# Side-chain swaps in a nanobody against a Trm112p-domain protein

The starting design is a 114-residue nanobody (VHH) modelled against a Trm112p-domain-containing protein from Basidiomycota. All structures and binding effects here are computed predictions, not experimental findings.

Target sequence: MVRLITHNILACHVKGCTSNNFPLQLQGVQIELREAEFNPEFLKTFLPKIEWKALVDTAKEARDTSLPLEQPEMLDDEFLKNLHHVLLEIHIEEGTMICPNCKHNYPISNGIPNMLLAEHEVG

Starting nanobody: QVQLVETGGGLVQPGGSLRLSCTASGFTSGIEFETWYRQAPGKQRELVAVIFSIGGLTNYTDSVRGRFTISRDNTKNMVYLQMNSLKPEDTAVYYCNVDMLKSWGQGTQVTVSS

Here is the predicted structure of the unmutated complex.
């Protein structure tokens, strides 16, 4: 079940697609919000691995504007709860992710992305 | 009900190795990512490692990077933590979790002592 945390780590993996292959562009997506347990230790540890601009932009597509445009210096409780909601509570149930470089489509159905490639597309 | 069972802990000398296993059952949907945490006496539970089902990407806390490896067996729905070059500081109860579940297993004790 794809959440924005997974979208933030996925790049295109078509053979030879090694630049401008992230973030995957969302098209025709249907969003579902589901509660997850708040875990500030997870968030603090994972925060340095987040592609921040991509997360904020993707959150806006899911109609969430709670995150600041720039990553803040202070990690107060309000920020961590907003980060938790965006990363872990926004699910993509239907739609397509599209590579901005090679335009390969990764469809999502029932929250499951099809990341399989044809034989000639594998490296 | 979702159940988490950790196994593989034990007493080992510094420099030794252990492999922890995590079995998760009772799920009605697929798992997006799995985690290992540890809790030493008198300390808060801390994240050790994470592995994502899609893409196979992993991440580790700095103190274990290069020594621990998280992996999964998709056919058995099992997650492992291979712990090498163990240090006394690694002594803790180790817990697995999936998709940030609210409930926890019993954990498995790892003790590194000479």
């Amino acid at each position: 079940m794809v959440r924005l945390i997974t979208h933030n780590i996925l790049a295109c993996h078509v053979k030879g697609c090694t630049s401008n292959n992230f973030p995957l562009q969302l098209q025709g997506v249907q969003i579902e919000l589901r509660e997850a347990e708040f875990n500030p230790e997870f968030l603090k540890t994972f925060l340095p691995k987040i592609e921040w601009k991509a997360l904020v932009d993707t959150a806006k597509e899911a109609r969430d504007t709670s995150l600041p445009l720039e990553q803040p210096e202070m990690l107060d409780d309000e920020f961590l709860k907003n980060l938790h909601h965006v990363l872990l509570e926004i699910h993509i149930e239907e739609g397509t992710m599209i590579c901005p470089n090679c335009k390969h489509n990764y469809p999502i159905s029932n929250g499951i992305p099809n990341m399989l490639l044809a034989e000639h597309e594998v490296g | 009900q979702v159940q988490l069972v950790e196994t593989g802990g034990g007493l080992v000398q510094p420099g030794g190795s252990l492999r922890l296993s995590c079995t998760a059952s009772g799920f009605t949907s697929g798992i997006e990512f799995e985690t290992w945490y540890r809790q030493a006496p008198g300390k808060q539970r801390e994240l050790v490692a994470v592995i994502f089902s899609i893409g196979g990407l992993t991440n580790y806390t700095d103190s274990v990077r290069g020594r621990f490896t998280i992996s999964r067996d998709n056919t058995k729905n099992m997650v492992y933590l291979q712990m090498n070059s163990l240090k006394p500081e690694d002594t803790a109860v180790y817990y697995c979790n999936v998709d940030m579940l609210k409930s926890w297993g019993q954990g498995t004790q790892v003790t590194v002592s000479s």

Numbering is sequential along each chain rather than by an antibody scheme. CDR1 sits against the target's N-terminus, CDR2 covers a helical face around target I5, I9 and F46, and CDR3 reaches target E37, N39 and F42. Every swap is made in the binder, and each round is compared with the baseline, the best design so far.

## The three loops and their contacts

Round 1 introduces F33Y+D99Y. F33 rests against target R3 and L88, and D99 forms a salt bridge with R3. Predicted binding deteriorates sharply versus the baseline, and no reliable pose emerges. An added hydroxyl or a lost charge pair could be responsible.

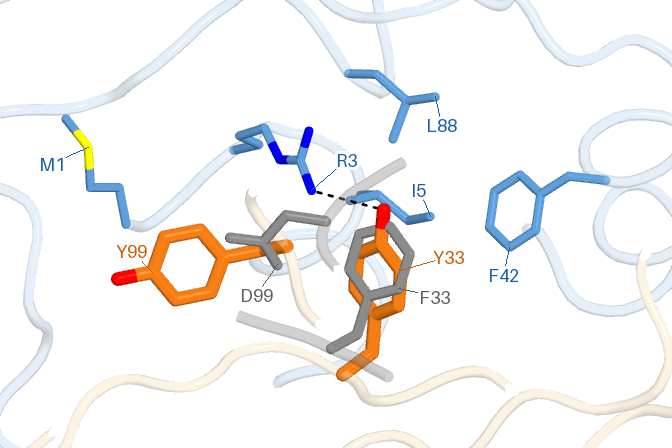
F33Y+D99Y near target R3, F42 and L88, with old side chains in gray, new ones in orange and target residues in blue. These views use one predicted model apiece and draw its polar contacts as dashes; the discussion ignores those that don't recur across predictions.

Round 2 makes S29V, where the serine only grazes target M1. According to the prediction, the variant binds worse than the baseline. Its placement is uncertain, and so faint an original contact does not explain the loss.

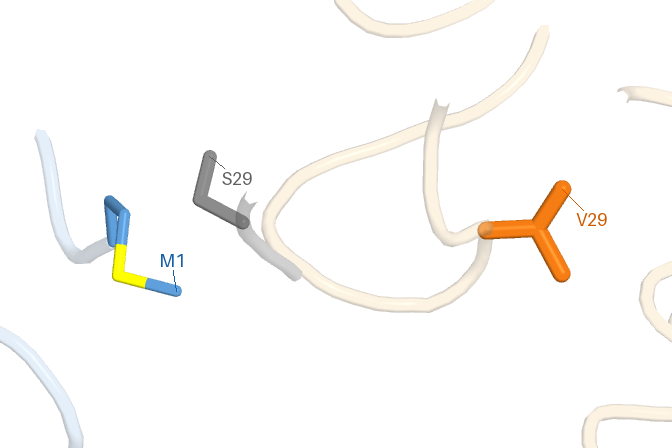
S29V beside target M1, with the variant overlaid on the earlier pose.

Round 3 combines L57I+M100T. L57 contacts target I9, while M100 lies against target N39, F42 and L88. The variant's predicted affinity is higher, and it becomes the baseline. I57 retains the I9 contact, and T100 has no consistent partner. The contacts do not explain the gain, and neither swap can be credited alone.

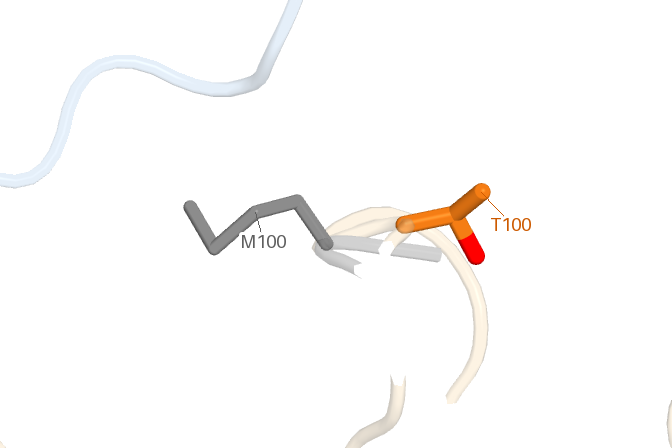
M100T, with the old binder overlaid on the new pose and no target residue close enough to draw.

Round 4 tests E32P. E32 touches target V2, R3 and T6, pairs with the charge of R3, and hydrogen-bonds to T6 and the R3 backbone. After the swap, the binder is expected to hold on far more loosely, with no dependable pose. Proline can make none of these polar bonds and restricts the loop, which probably removes an anchor.

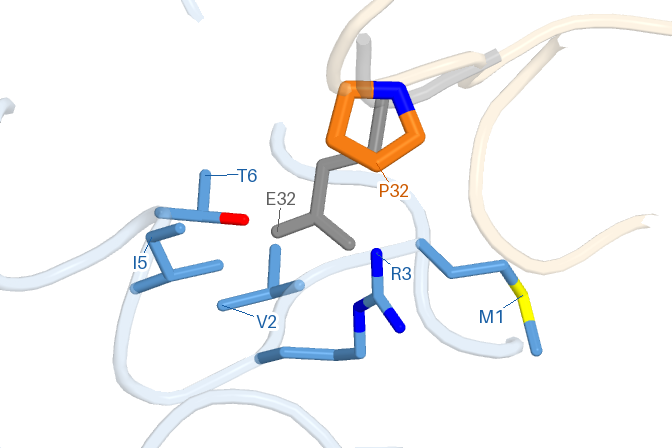
E32P among target V2, R3 and T6.

Round 5 takes F33Y alone, at the ring lying against target R3 and L88. The computed outcome is a large loss, without a settled pose. One hydroxyl is thus enough to do harm, perhaps because it lacks room or a polar partner.

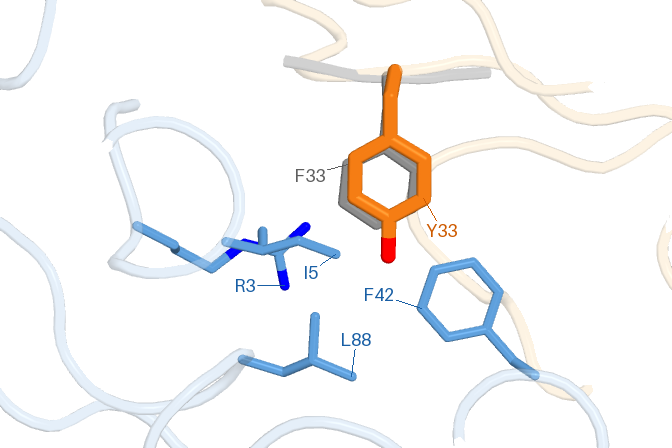
F33Y near target R3, I5, F42 and L88.

## CDR2 and the helical face

Round 6 pairs V50K+F52L. V50 touches target F42, and F52 sits against target I5, I9 and F46. With both swaps present, the hold is predicted to loosen greatly, and the binder cannot be placed with confidence. A charge on this nonpolar face could be costly, but this round cannot separate the swaps.

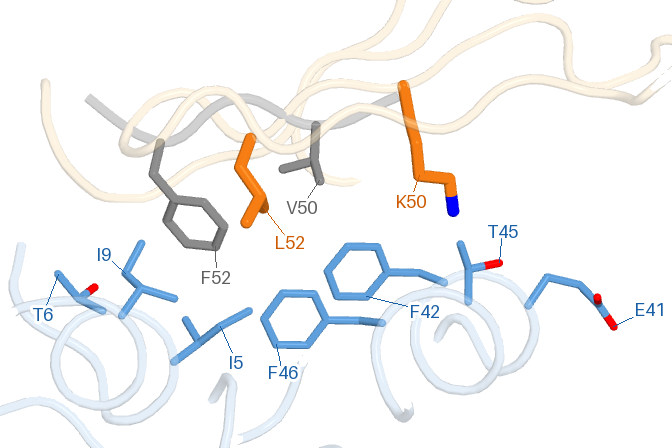
V50K+F52L facing target I5, I9, F42 and F46.

Round 7 applies F52S to the same ring over target I5, I9 and F46. Modelled binding deteriorates versus the baseline. S52 just brushes I9, binder F33 moves from target R3 and L88 to I5 and F46, and binder I54 leaves target P113. A new hydrogen bond from binder N59 to the target T45 backbone apparently cannot offset the lost nonpolar cover.

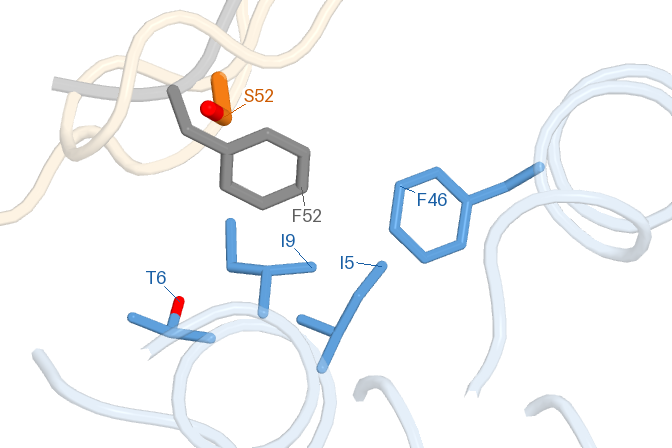
F52S opposite target I5, I9 and F46.

Round 8 tries F52L alone, again replacing the ring's contacts with target I5, I9 and F46. According to the prediction, this variant binds better, and it is carried forward. The pose shifts: L52 meets target T6, I9 and L10, binder F33 trades target R3 and L88 for I5, and binder R45 forms a salt bridge with target E41. Compact, branched leucine seems to permit a better seating. The result also implicates V50K in round 6.

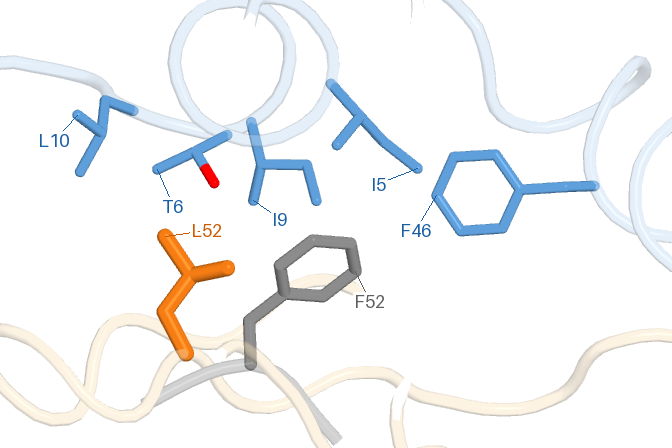
F52L with target T6, I9, L10 and F46.

## CDR3 and the loop around target N39

Round 9 makes K102P. In the current baseline, K102 lies along target E37 and N39, forms a salt bridge with E37 and hydrogen-bonds to the F38 backbone. The variant's computed affinity is lower. P102 keeps only a faint contact with N39, so losing both polar links is the likely cause.

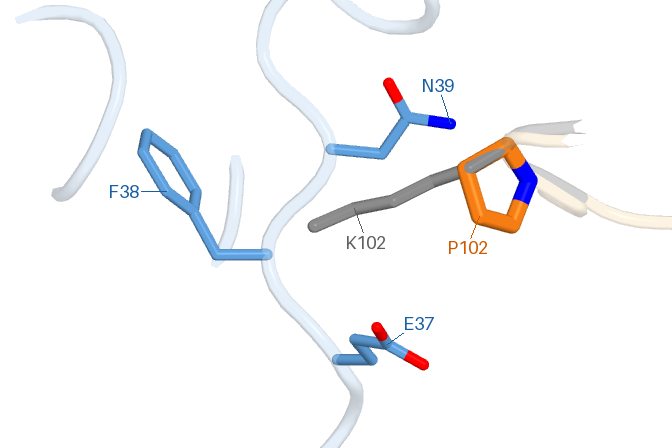
K102P beside target E37, F38 and N39.

Round 10 introduces T100G+L101Y. T100 now touches target F42 and L88 and makes a backbone hydrogen bond to target N39, which L101 skims. After these swaps, the modelled hold is much looser and the pose unreliable. Glycine may give up packing and loop stiffness, or tyrosine may crowd the site.

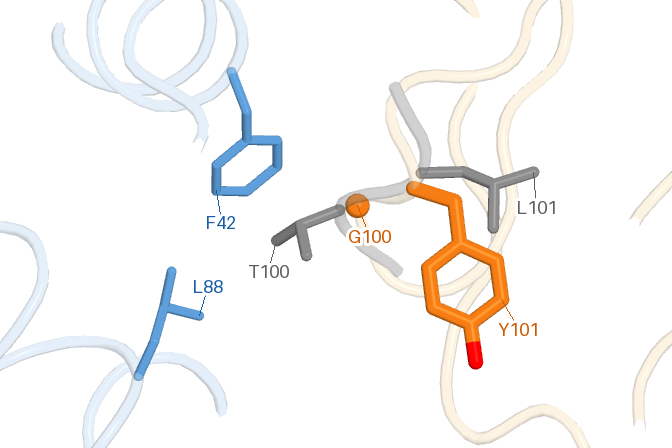
T100G+L101Y near target F42 and L88, with the variant overlaid on the earlier pose.

## The helical face and its rim

Round 11 tests L52M, where leucine contacts target T6, I9 and L10. The predicted outcome is a large loss. M52 reaches I5, T6, I9 and F46 but misses L10. The pose shifts, returning binder F33 to target L88 and breaking the bridge from binder R45 to target E41. The longer side chain appears to undo the seating that leucine allows.

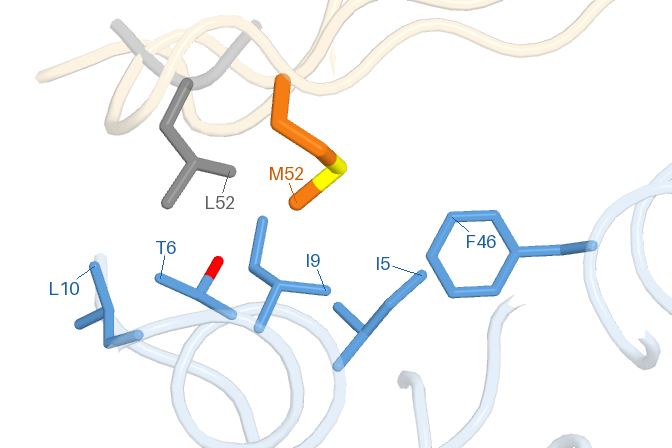
L52M among target I5, T6, I9, L10 and F46.

Round 12 makes I57G, removing a side chain that now leans on target L10. With glycine present, the hold is expected to tighten, and the variant becomes the baseline. G57 only grazes target I9. Binder N59 releases target K49, which gains a hydrogen bond to the backbone of binder Y60 and a salt bridge with binder D62. Less bulk or more flexibility plausibly lets this segment settle against K49.

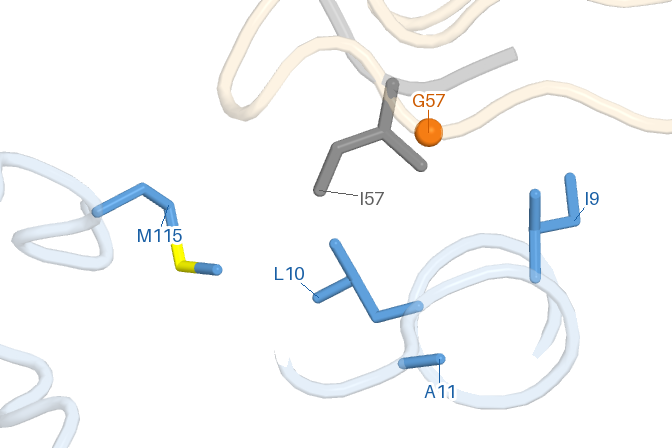
I57G near target I9, L10 and M115.

Round 13 combines G57Q+D99H. G57 is in marginal contact with target I9, as D99 now is with target F42. Predicted binding deteriorates steeply, and no trustworthy pose is found. Restored bulk at 57 or the lost acid at 99 might each contribute.

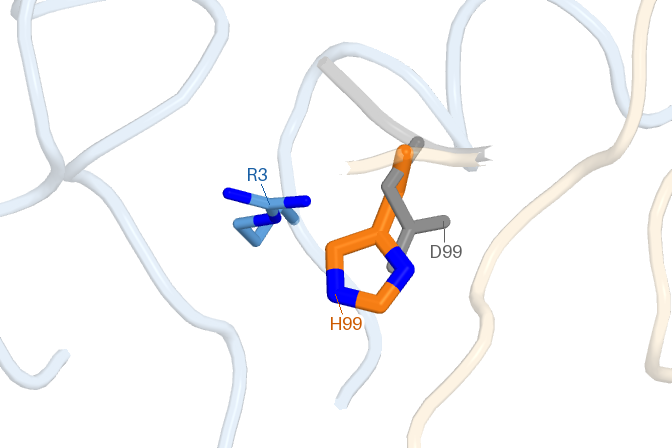
D99H near target R3, with the variant overlaid on the earlier pose.

Round 14 pairs D99W+L101H, at residues that lightly touch target F42 and N39, respectively. According to the prediction, the variant binds far worse, and its position is unresolved. Such faint contacts explain little, though the new rings may distort CDR3.

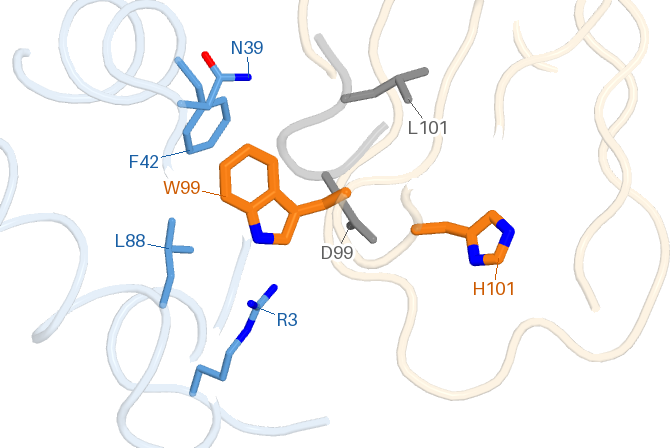
D99W+L101H near target R3, N39, F42 and L88.

Round 15 applies G57L, restoring the starting residue where glycine brushes target I9. The modelled affinity is much lower than the baseline's. L57 reaches target L10 and H13, but binder Y60 and D62 lose their bonds to target K49. This reverses the rearrangement of round 12 and suggests that those bonds outweigh extra packing at 57.

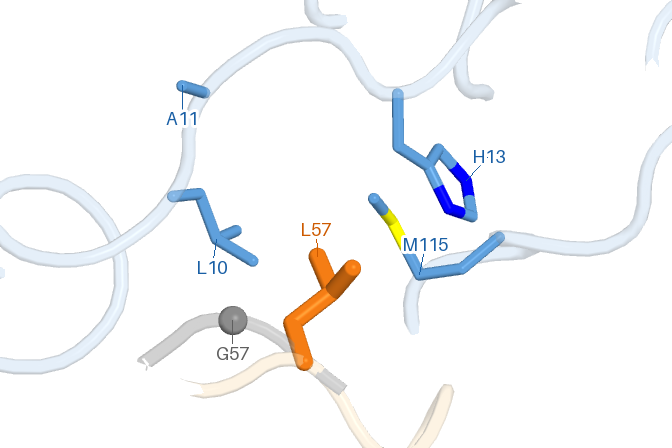
G57L beside target L10 and H13.

Round 16 makes N59R, where asparagine has only a slight contact with target K49. After the swap, the binder is predicted to hold on more tightly, and the change is kept. R59 lies against target I9 and hydrogen-bonds to target N8 and to the backbones of N8 and K49. Arginine's length and multiple donors likely let it span a gap that asparagine cannot.

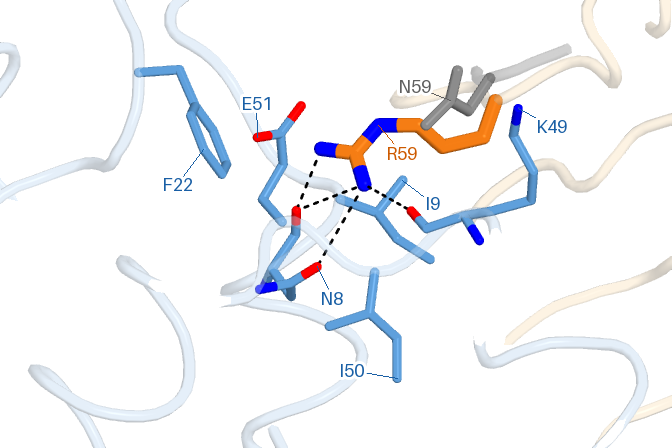
N59R among target N8, I9 and K49.

Round 17 tests L52F, exchanging the leucine against target T6, I9 and L10 for the original ring. The computed outcome is a large loss. F52 regains I5 and F46 but leaves L10, binder V50 loses target I9, and binder R59 loses its bonds to the target backbone. The ring seems to displace its neighbors despite packing well itself.

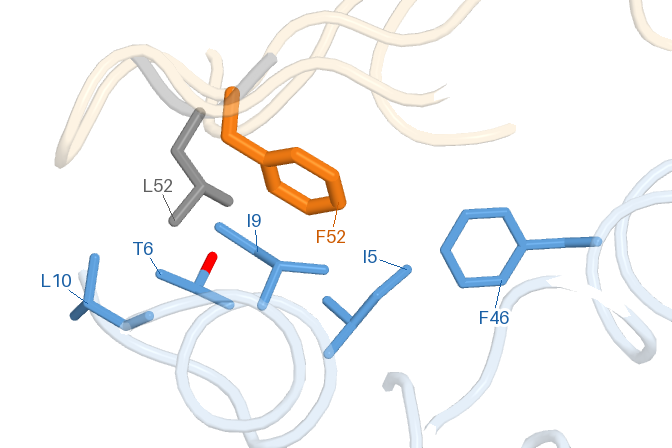
L52F among target I5, T6, I9, L10 and F46.

Round 18 makes R59S, removing the arginine that touches target I9 and bonds to target N8 and K49. With serine present, the hold is expected to loosen. S59 merely skims K49 and, like asparagine, is presumably too short to make those bonds.

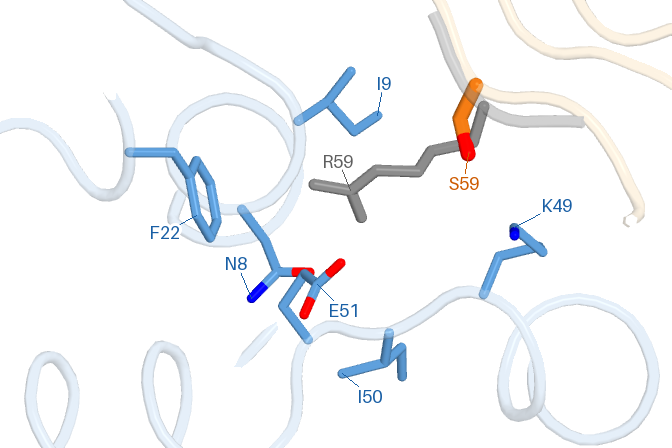
R59S near target N8, I9 and K49.

## What the target wants from a binder

The best design is that of round 16, carrying F52L+L57G+N59R+M100T. It is predicted to bind far better than the start, with a confidently modelled interface.

Final nanobody: QVQLVETGGGLVQPGGSLRLSCTASGFTSGIEFETWYRQAPGKQRELVAVILSIGGGTRYTDSVRGRFTISRDNTKNMVYLQMNSLKPEDTAVYYCNVDTLKSWGQGTQVTVSS

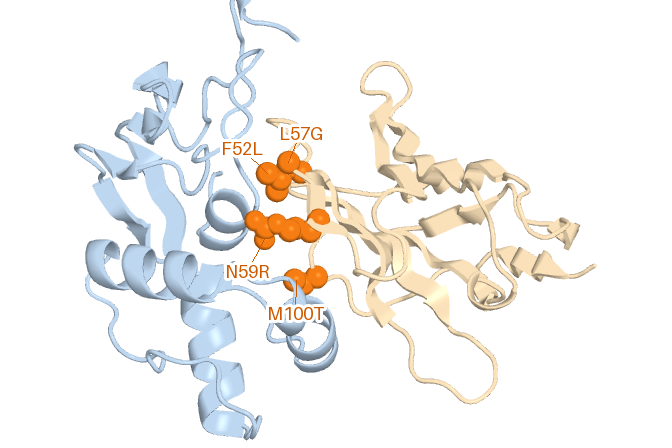
The final complex, with the target in pale blue, the binder in pale orange and side chains that differ from the start as orange spheres.

The predictions favor a closely fitted nonpolar center: binder L52 against target T6, I9 and L10, V50 against target I9, and F33 against target I5 and F42. Leucine outperforms smaller, longer and aromatic alternatives at 52.

Around this center they favor polar anchors, with binder E32 at target R3 and T6, K102 at target E37 and F38, and R59 reaching the backbone of target N8 and K49. Glycine at 57 appears to let binder Y60 and D62 engage K49. Binder T100 contacts target N39, F42 and L88, although its own contribution is never isolated.

The models argue against proline at 32 or 102, tyrosine at 33, valine at 29, lysine at 50, bulk at 57 and short side chains at 59. Rings at 99 and 101 also accompany predicted losses, but are tested only in combination with other swaps.